The binder is a nanobody (VHH) modelled against an ABM domain-containing protein from Novosphingobium.

Target sequence: MAIGGLVRLVPKPGAEAELLERVRDIVEDVRGEPGNVVAYVLRDDANPDDVLMFELFADDAAIAAHRAAPHSHEKGPKIAALLAKPMESQFVETRESLG

Starting design: EVQLQASGGGLVQAGGSLRLSCAASGRTSRILVMAWFRQAPGKEREFVTAIDWSWGVTSYTDSVKGRFTISRDNAKNTVYLEMNSLKPEDTAVYYCATLLSNDDRDLYGEGAYDYWGQGTQVTVSS

Modelled complex:
């Protein structure tokens, strides 16, 4: 069972392009984590300036390593500074087996 | 399935300092936000401060800005509240709380939080 999150990032007015750019950058780092299964940056057709992230990790230890990763605390606060409101997050878990 | 244990309260003189701790156990991988609330006698529980677990971003109610500092130790699944320049109006039971899902909830409202610790009493004498 893989475990992950759905994240919505709502940019401040004028920060839309910079938000997307910074999110693409940090997600590239996330894909490099040994415990990452997938990571995507997504567009919400109904709210196209919002940036969505979908990430899956192999297990709870992979999530702990993800949170401890240098890119999380080095890049995350810079992304947070571009948001109109706190990021929205929801943990999800696969119903099917992977691989 | 997260359990929270708050500690570190006590009696101090106005102008003094205290450090509170809140240790989390159980399914701690699901923590998104940890917060401190306080409740003075005869008043509603009010938001004091919060820190997000992913990026370490902090927020504070205006009355404590510059005096209180929230921090975290991810290895111990613990948050700390360093309270400086304490005033009699800071007297309250302080509660820690955790949030496991943030789908546009009011983070300043106690209703947003899923699990709560037992309170720790802080008393500031003049």
């Amino acid at each position: 069972m893989a475990i992950g999150g759905l994240v919505r990032l709502v940019p401040k007015p004028g920060a839309e392009a910079e938000l997307l750019e910074r999110v693409r950058d940090i997600v590239e780092d996330v894909r490099g984590e040994p415990g990452n299964v997938v990571a995507y940056v997504l567009r919400d057709d109904a709210n196209p300036d919002d940036v969505l992230m979908f990430e899956l990790f192999a297990d709870d230890a992979a999530i702990a390593a993800h949170r401890a990763a240098p890119h999380s605390h080095e890049k995350g606060p810079k992304i947070a500074a571009l948001l109109a409101k706190p990021m929205e997050s929801q943990f999800v878990e696969t119903r099917e087996s992977l691989g | 399935e997260v359990q929270l244990q708050a500690s570190g309260g006590g009696l101090v003189q106005a102008g003094g300092s205290l450090r509170l701790s809140c240790a989390a156990s159980g399914r701690t991988s699901r923590i998104l936000v940890m917060a401190w609330f306080r409740q003075a006698p005869g008043k509603e529980r009010e938001f004091v401060t919060a820190i997000d677990w992913s990026w370490g971003v902090t927020s504070y109610t205006d009355s404590v800005k510059g005096r209180f500092t929230i921090s975290r130790d991810n290895a111990k699944n613990t948050v700390y509240l360093e309270m400086n320049s304490l005033k009699p109006e800071d007297t309250a039971v302080y509660y820690c709380a955790t949030l496991l899902s943030n789908d546009d909830r009011d983070l300043y409202g106690e209703g947003a939080y899923d699990y709560w610790g037992q309170g720790t009493q802080v008393t500031v004498s003049s």

All structures and binding outcomes here come from computation, not measurement. Residues are numbered sequentially along each chain, not by an antibody scheme, and belong to the binder unless marked as the target's.

At the start, CDR1 spans the target's D60, R67 and F91. In CDR2, W55 lies against the target's S72, G76, I79, A80 and M87, while in CDR3, N102 hydrogen-bonds to the target backbone at M87 and S89. This design is the first parent sequence, and each mutant is compared with the current parent.

## Mutant 1

Does W55→V/S101→T help or hurt predicted binding?

It hurts badly, and no reliable pose emerges. Valine probably cannot fill the broad surface that tryptophan covers, though the replacement at 101, which only grazes the target, is not separately tested.

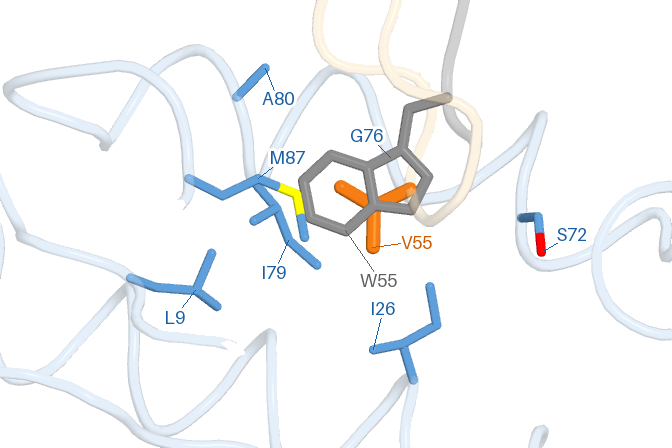
W55→V near the target's I79, A80 and M87, with the old side chain gray, the new one orange and target residues blue. These views use one predicted model apiece and draw its polar contacts as dashes; the text counts only contacts that most of the models share.

## Mutant 2

Does S29→R/S101→G reduce the expected affinity?

Yes, it reduces it. The parent's small S29 hydrogen-bonds to the target's D60. Arginine could pair with that acid, but its bulk may disturb CDR1; with the pose uncertain, the cause stays open.

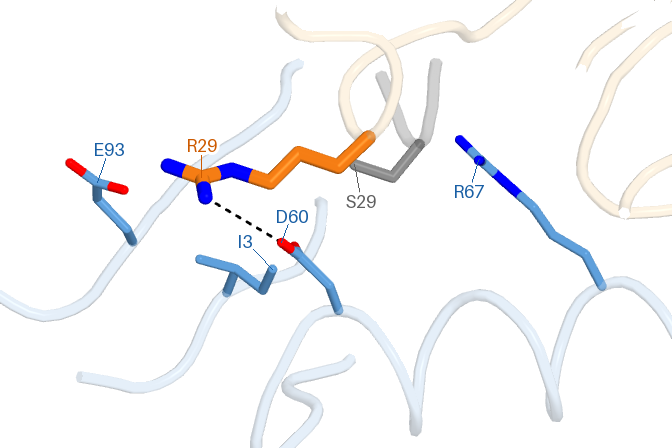
S29→R near the target's D60 and R67.

## Mutant 3

Is there any binding benefit from R27→G/R30→L/I31→V?

None; it is a predicted liability, with no dependable pose. R30 ordinarily forms a salt bridge with the target's D60 and packs against its I3 and F91. Leucine keeps hydrocarbon but lacks the charge, a plausible part of the loss.

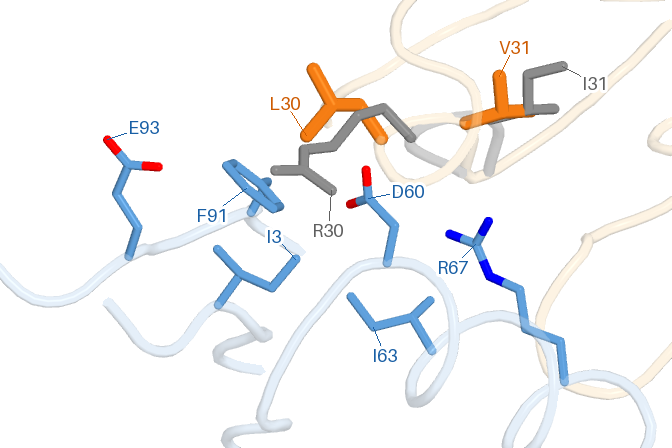
R30→L/I31→V near the target's I3, D60, R67 and F91.

## Mutant 4

Is modelled binding enhanced by L100→A/N102→G/D104→R?

No, it is diminished. G102 loses asparagine's hydrogen bonds to the target's M87 and S89, and A100 loses a faint touch on target F91. R104 leans on target S89, apparently without compensating.

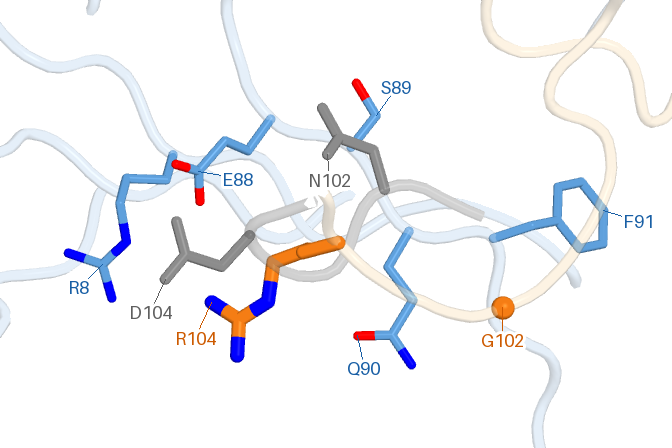
D104→R/N102→G near the target's E88, S89 and Q90, with the old binder laid onto the new pose.

## Mutant 5

Does S29→D/S101→T/D103→Q help or hurt?

Neither, in the prediction. D29 trades a hydrogen bond to the target's D60 for a like-charge approach, and D104's salt bridge to target K85 goes. New hydrogen bonds from T101 and Q103 to the target's S89 and Q90 may offset this. The parent sequence stays.

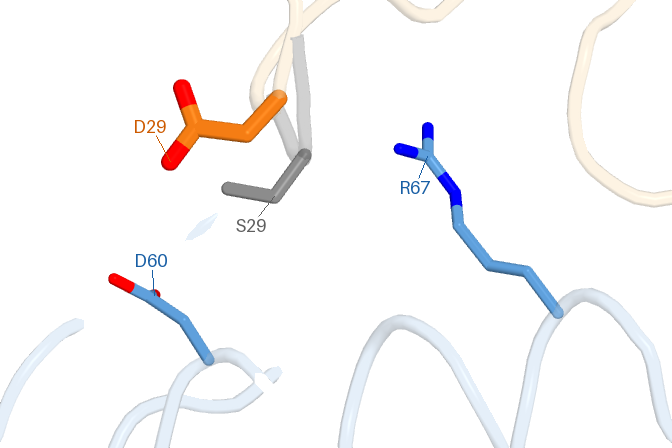
S29→D beside the target's D60 and R67.

## Mutant 6

Does R30→S/W55→Y/R105→N lower the predicted affinity?

Yes, it lowers it, leaving the pose unresolved. Serine cannot reproduce R30's salt bridge, and tyrosine offers a smaller, more polar ring than W55. R105 has no stable target contact to lose.

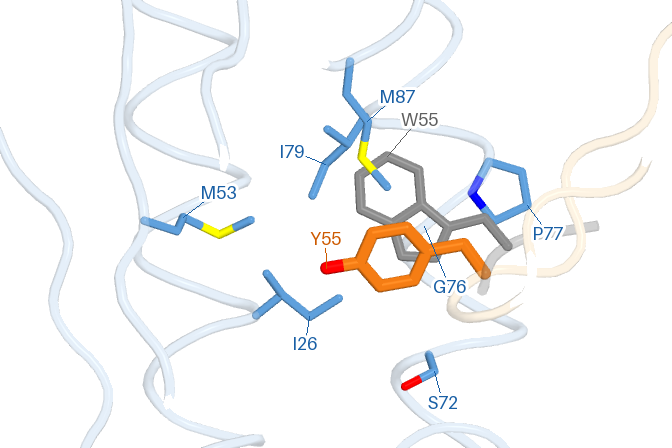
W55→Y near the target's M53, G76, I79 and M87.

## Mutant 7

Does R30→G/W55→Y bring any benefit?

None; it is a severe predicted liability, again without a trustworthy pose. Glycine removes both the charge and the packing surface at 30, but its effect cannot be separated from tyrosine's.

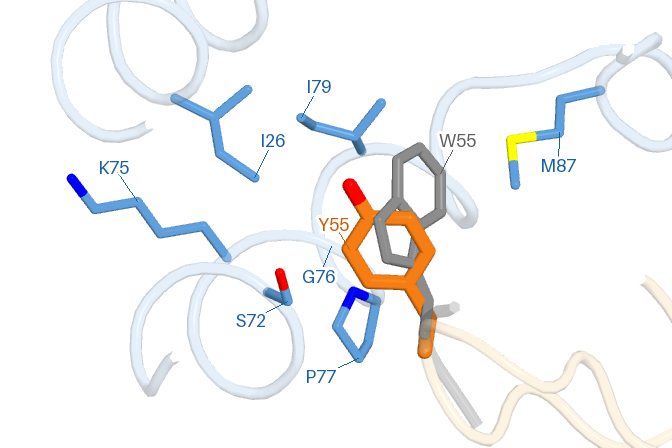
W55→Y near the target's G76, I79 and M87, with the mutant laid onto the earlier design's pose.

## Mutant 8

Is binding enhanced by R30→S/W55→Y?

No, it is expected to be greatly diminished. Mutant 6 differs only by R105→N and falls less, but neither yields a credible pose, so contacts cannot explain the gap.

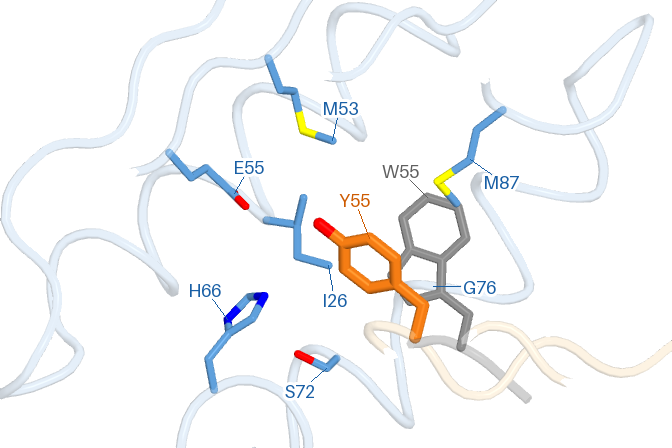
W55→Y near the target's M53, H66, S72 and M87.

## Mutant 9

Does L32→I/D104→G help or hurt?

It helps in the model, and this becomes the parent sequence. I32 keeps hydrophobic contact with the target's F91. G104 gives up the salt bridge to target K85 but also removes an acid from beside target E88, and relief of that repulsion may contribute.

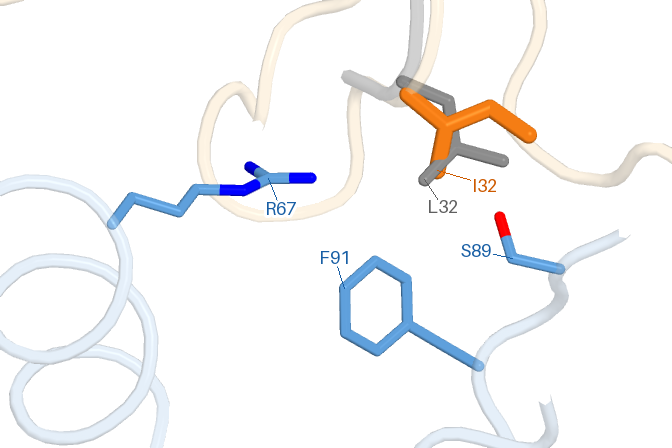
L32→I near the target's S89 and F91.

## Mutant 10

Does V57→K/L107→F reduce the computed affinity?

Yes, sharply. F107 rests on the target's P86 as leucine did. K57 gains contacts around target L83 but brings positive charge close to target K12. CDR1 also loosens, losing R27's salt bridge to target E93 and R30's packing on target I3.

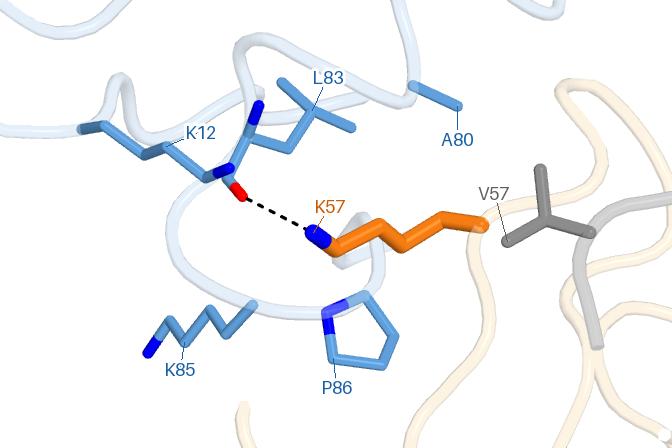
V57→K among the target's K12, A80, L83, K85 and P86.

## Mutant 11

Is anything gained from S29→R/S54→E/W55→Y?

No, the predicted cost is large. R29 forms a salt bridge with the target's D60, but R30 loses its own. E54 hydrogen-bonds to target H66 while crowding the like-charged target E55, and Y55 shifts from the target's I79 toward its I26 and M53.

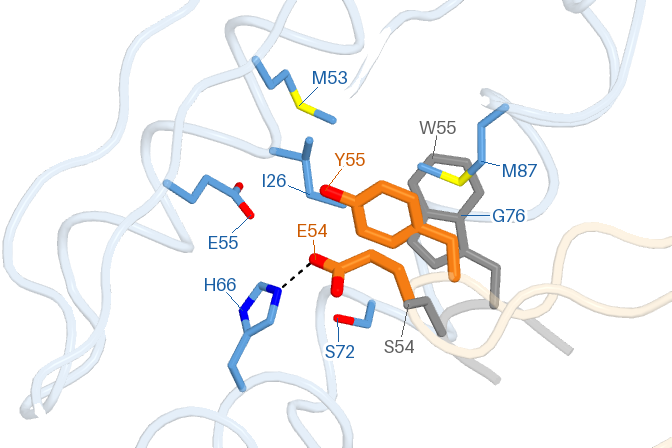
W55→Y/S54→E near the target's I26, M53, E55 and H66.

## Mutant 12

Is predicted binding enhanced by W53→L/D103→K/R105→K?

Yes, it is enhanced, and all three carry forward. L53 has less contact with the target's R67 than tryptophan, K105 makes no lasting contact, and V57 now packs on target A80. Lysine at 103 may suit the nearby target E88 better than aspartate, but the contacts explain little.

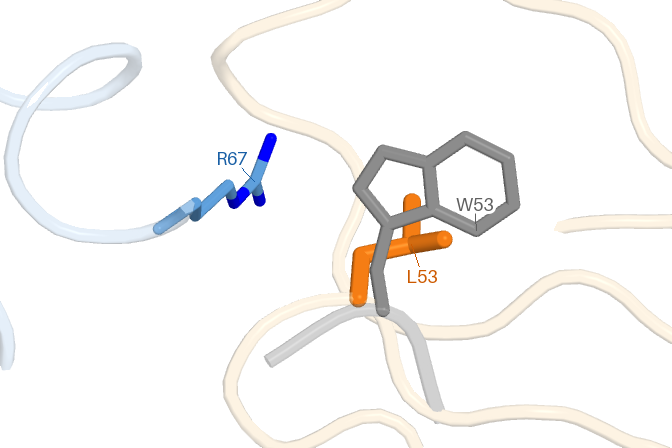
W53→L beside the target's R67.

## Mutant 13

Does R30→G/L53→W/L107→R help or hurt?

It is predicted to hurt greatly. G30 forfeits salt bridges to the target's D60 and E93 and packing on its I3 and F91, probably the main damage. W53 regains contact with target R67, and R107 still lies on target P86.

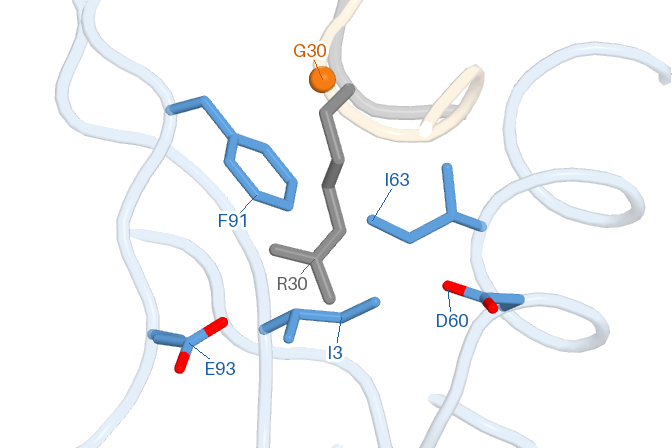
R30→G near the target's I3, D60, F91 and E93.

## Mutant 14

Does I31→Y/S54→T reduce the expected affinity?

No, it raises it, giving a new parent sequence. Y31 keeps the backbone hydrogen bond to the target's R67. Where serine only brushed the target, T54 packs against its H66 and R67 and hydrogen-bonds to R67. Threonine's added methyl may improve the fit, although tyrosine could share the credit.

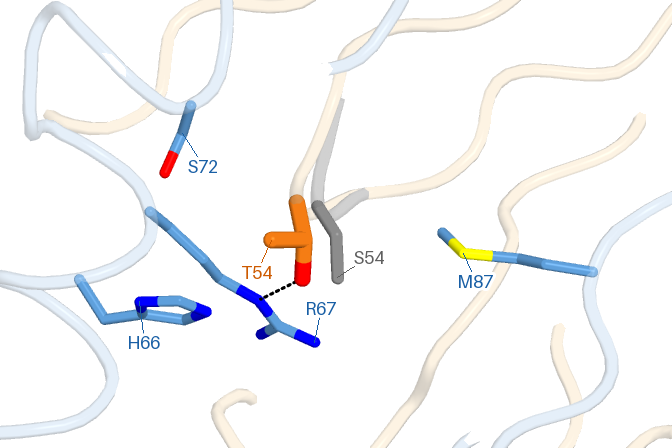
S54→T beside the target's H66 and R67.

## Mutant 15

Is there any benefit from I32→E/W55→M?

None; it is a major liability in the model. E32 gains a salt bridge to the target's R67 but abandons its S89 and F91, and T54 loses its hold on that arginine. Slender M55 keeps the target's G76, I79 and M87 but misses its L9, M53 and S72.

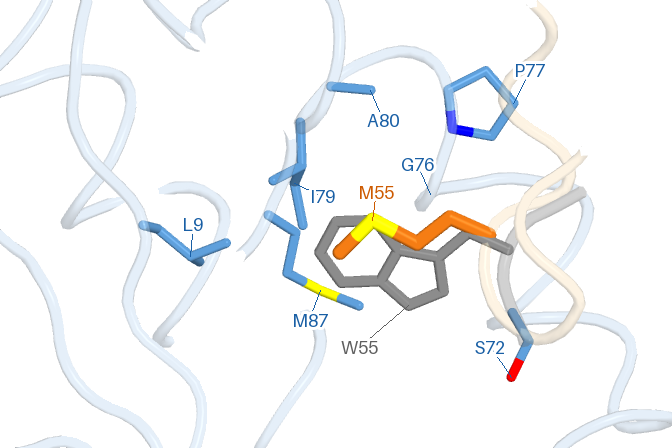
W55→M near the target's L9, S72, G76, I79 and M87.

## Mutant 16

Is binding enhanced by R30→L/S101→G/Y108→S?

No, predicted binding is much diminished. L30 still meets the target's F91 but loses both salt bridges, suggesting that hydrophobicity alone is insufficient here. G101 drops serine's hydrogen bond to target Q90, and S108 loses a light touch on target P86.

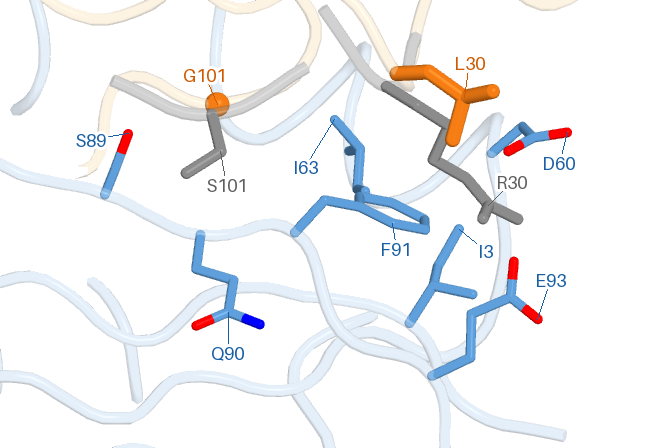
R30→L/S101→G near the target's D60, Q90, F91 and E93.

## Mutant 17

Does L53→N/W55→M help or hurt?

It hurts heavily in the prediction. N53 keeps the backbone hydrogen bond to the target's R67 and adds packing, but T54 loses its bond to that residue. M55 again covers only part of tryptophan's footprint, the likelier cause.

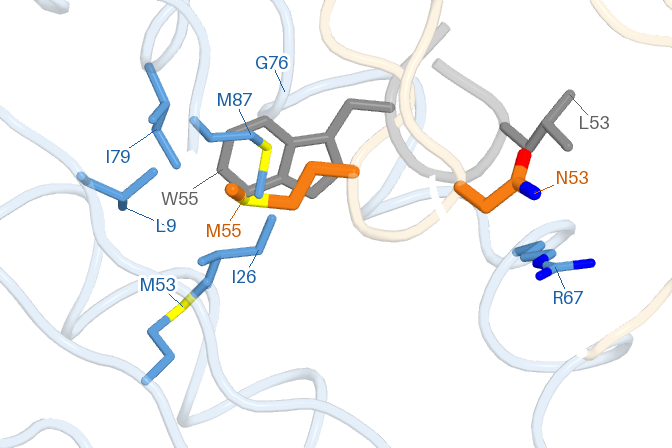
W55→M/L53→N near the target's L9, M53, R67 and I79.

## Mutant 18

Does Y31→W/L100→D/Y108→L reduce the modelled affinity?

Yes, it reduces it. W31 keeps the backbone bond to the target's R67, D100 gains one to target F91, and L108 has no regular contact. However, I32 leaves that phenylalanine and R30 loses the target's I3 and D60, which may outweigh the gain.

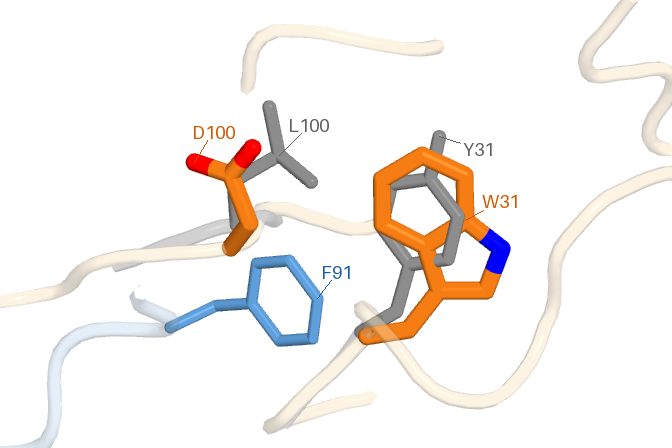
L100→D/Y31→W shown with the target's F91.

## Mutant 19

Does L53→F/S101→I/N102→E offer any benefit?

None; the expected loss is large. F53 adds packing on the target's R67, but I101 cannot hydrogen-bond to target Q90. E102 loses the bonds to the target's M87 and S89 and puts an acid near its E88. R30's salt bridge to target D60 also disappears.

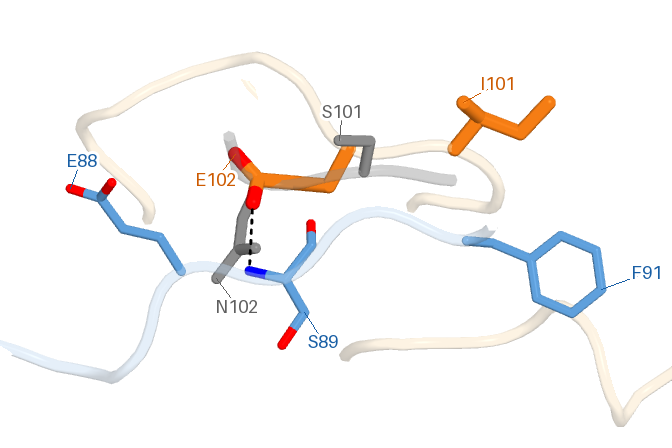
N102→E/S101→I near the target's E88, S89 and F91, with the old binder laid onto the new pose.

## What the target favors

Mutant 14 is the best design overall, predicted to bind far better than the start and with a confidently modelled interface. It carries I31→Y/L32→I/W53→L/S54→T/D103→K/D104→G/R105→K.

Final design: EVQLQASGGGLVQAGGSLRLSCAASGRTSRYIVMAWFRQAPGKEREFVTAIDLTWGVTSYTDSVKGRFTISRDNAKNTVYLEMNSLKPEDTAVYYCATLLSNKGKDLYGEGAYDYWGQGTQVTVSS

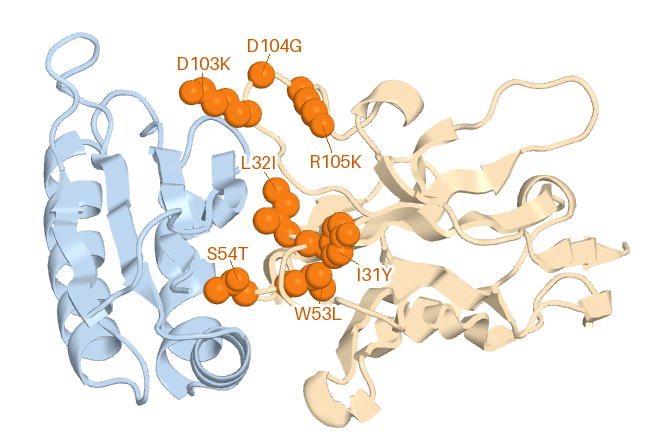
The whole final complex, with the target pale blue, the binder pale orange and side chains that differ from the start as orange spheres.

Because replacements always come in groups, lessons about single positions are inferences. The predictions favor arginine at 30, pairing with the target's D60 and E93 while packing on its I3 and F91, and tryptophan at 55, filling the largely nonpolar site around the target's L9, M53, I79 and M87. Every mutant that replaces either fares worse.

Around these anchors, they favor a branched hydrophobic residue at 32 against target F91, threonine at 54 against the target's H66 and R67, and backbone bonds from 29, 31 and 53 to that arginine. In CDR3, a small hydroxyl-bearing residue at 101 and asparagine at 102 suit the target's M87 to Q90 stretch.

They disfavor acids close to target E88, lysine at 57 near target K12, and new contacts that come at the expense of R30's salt bridges or W55's packing.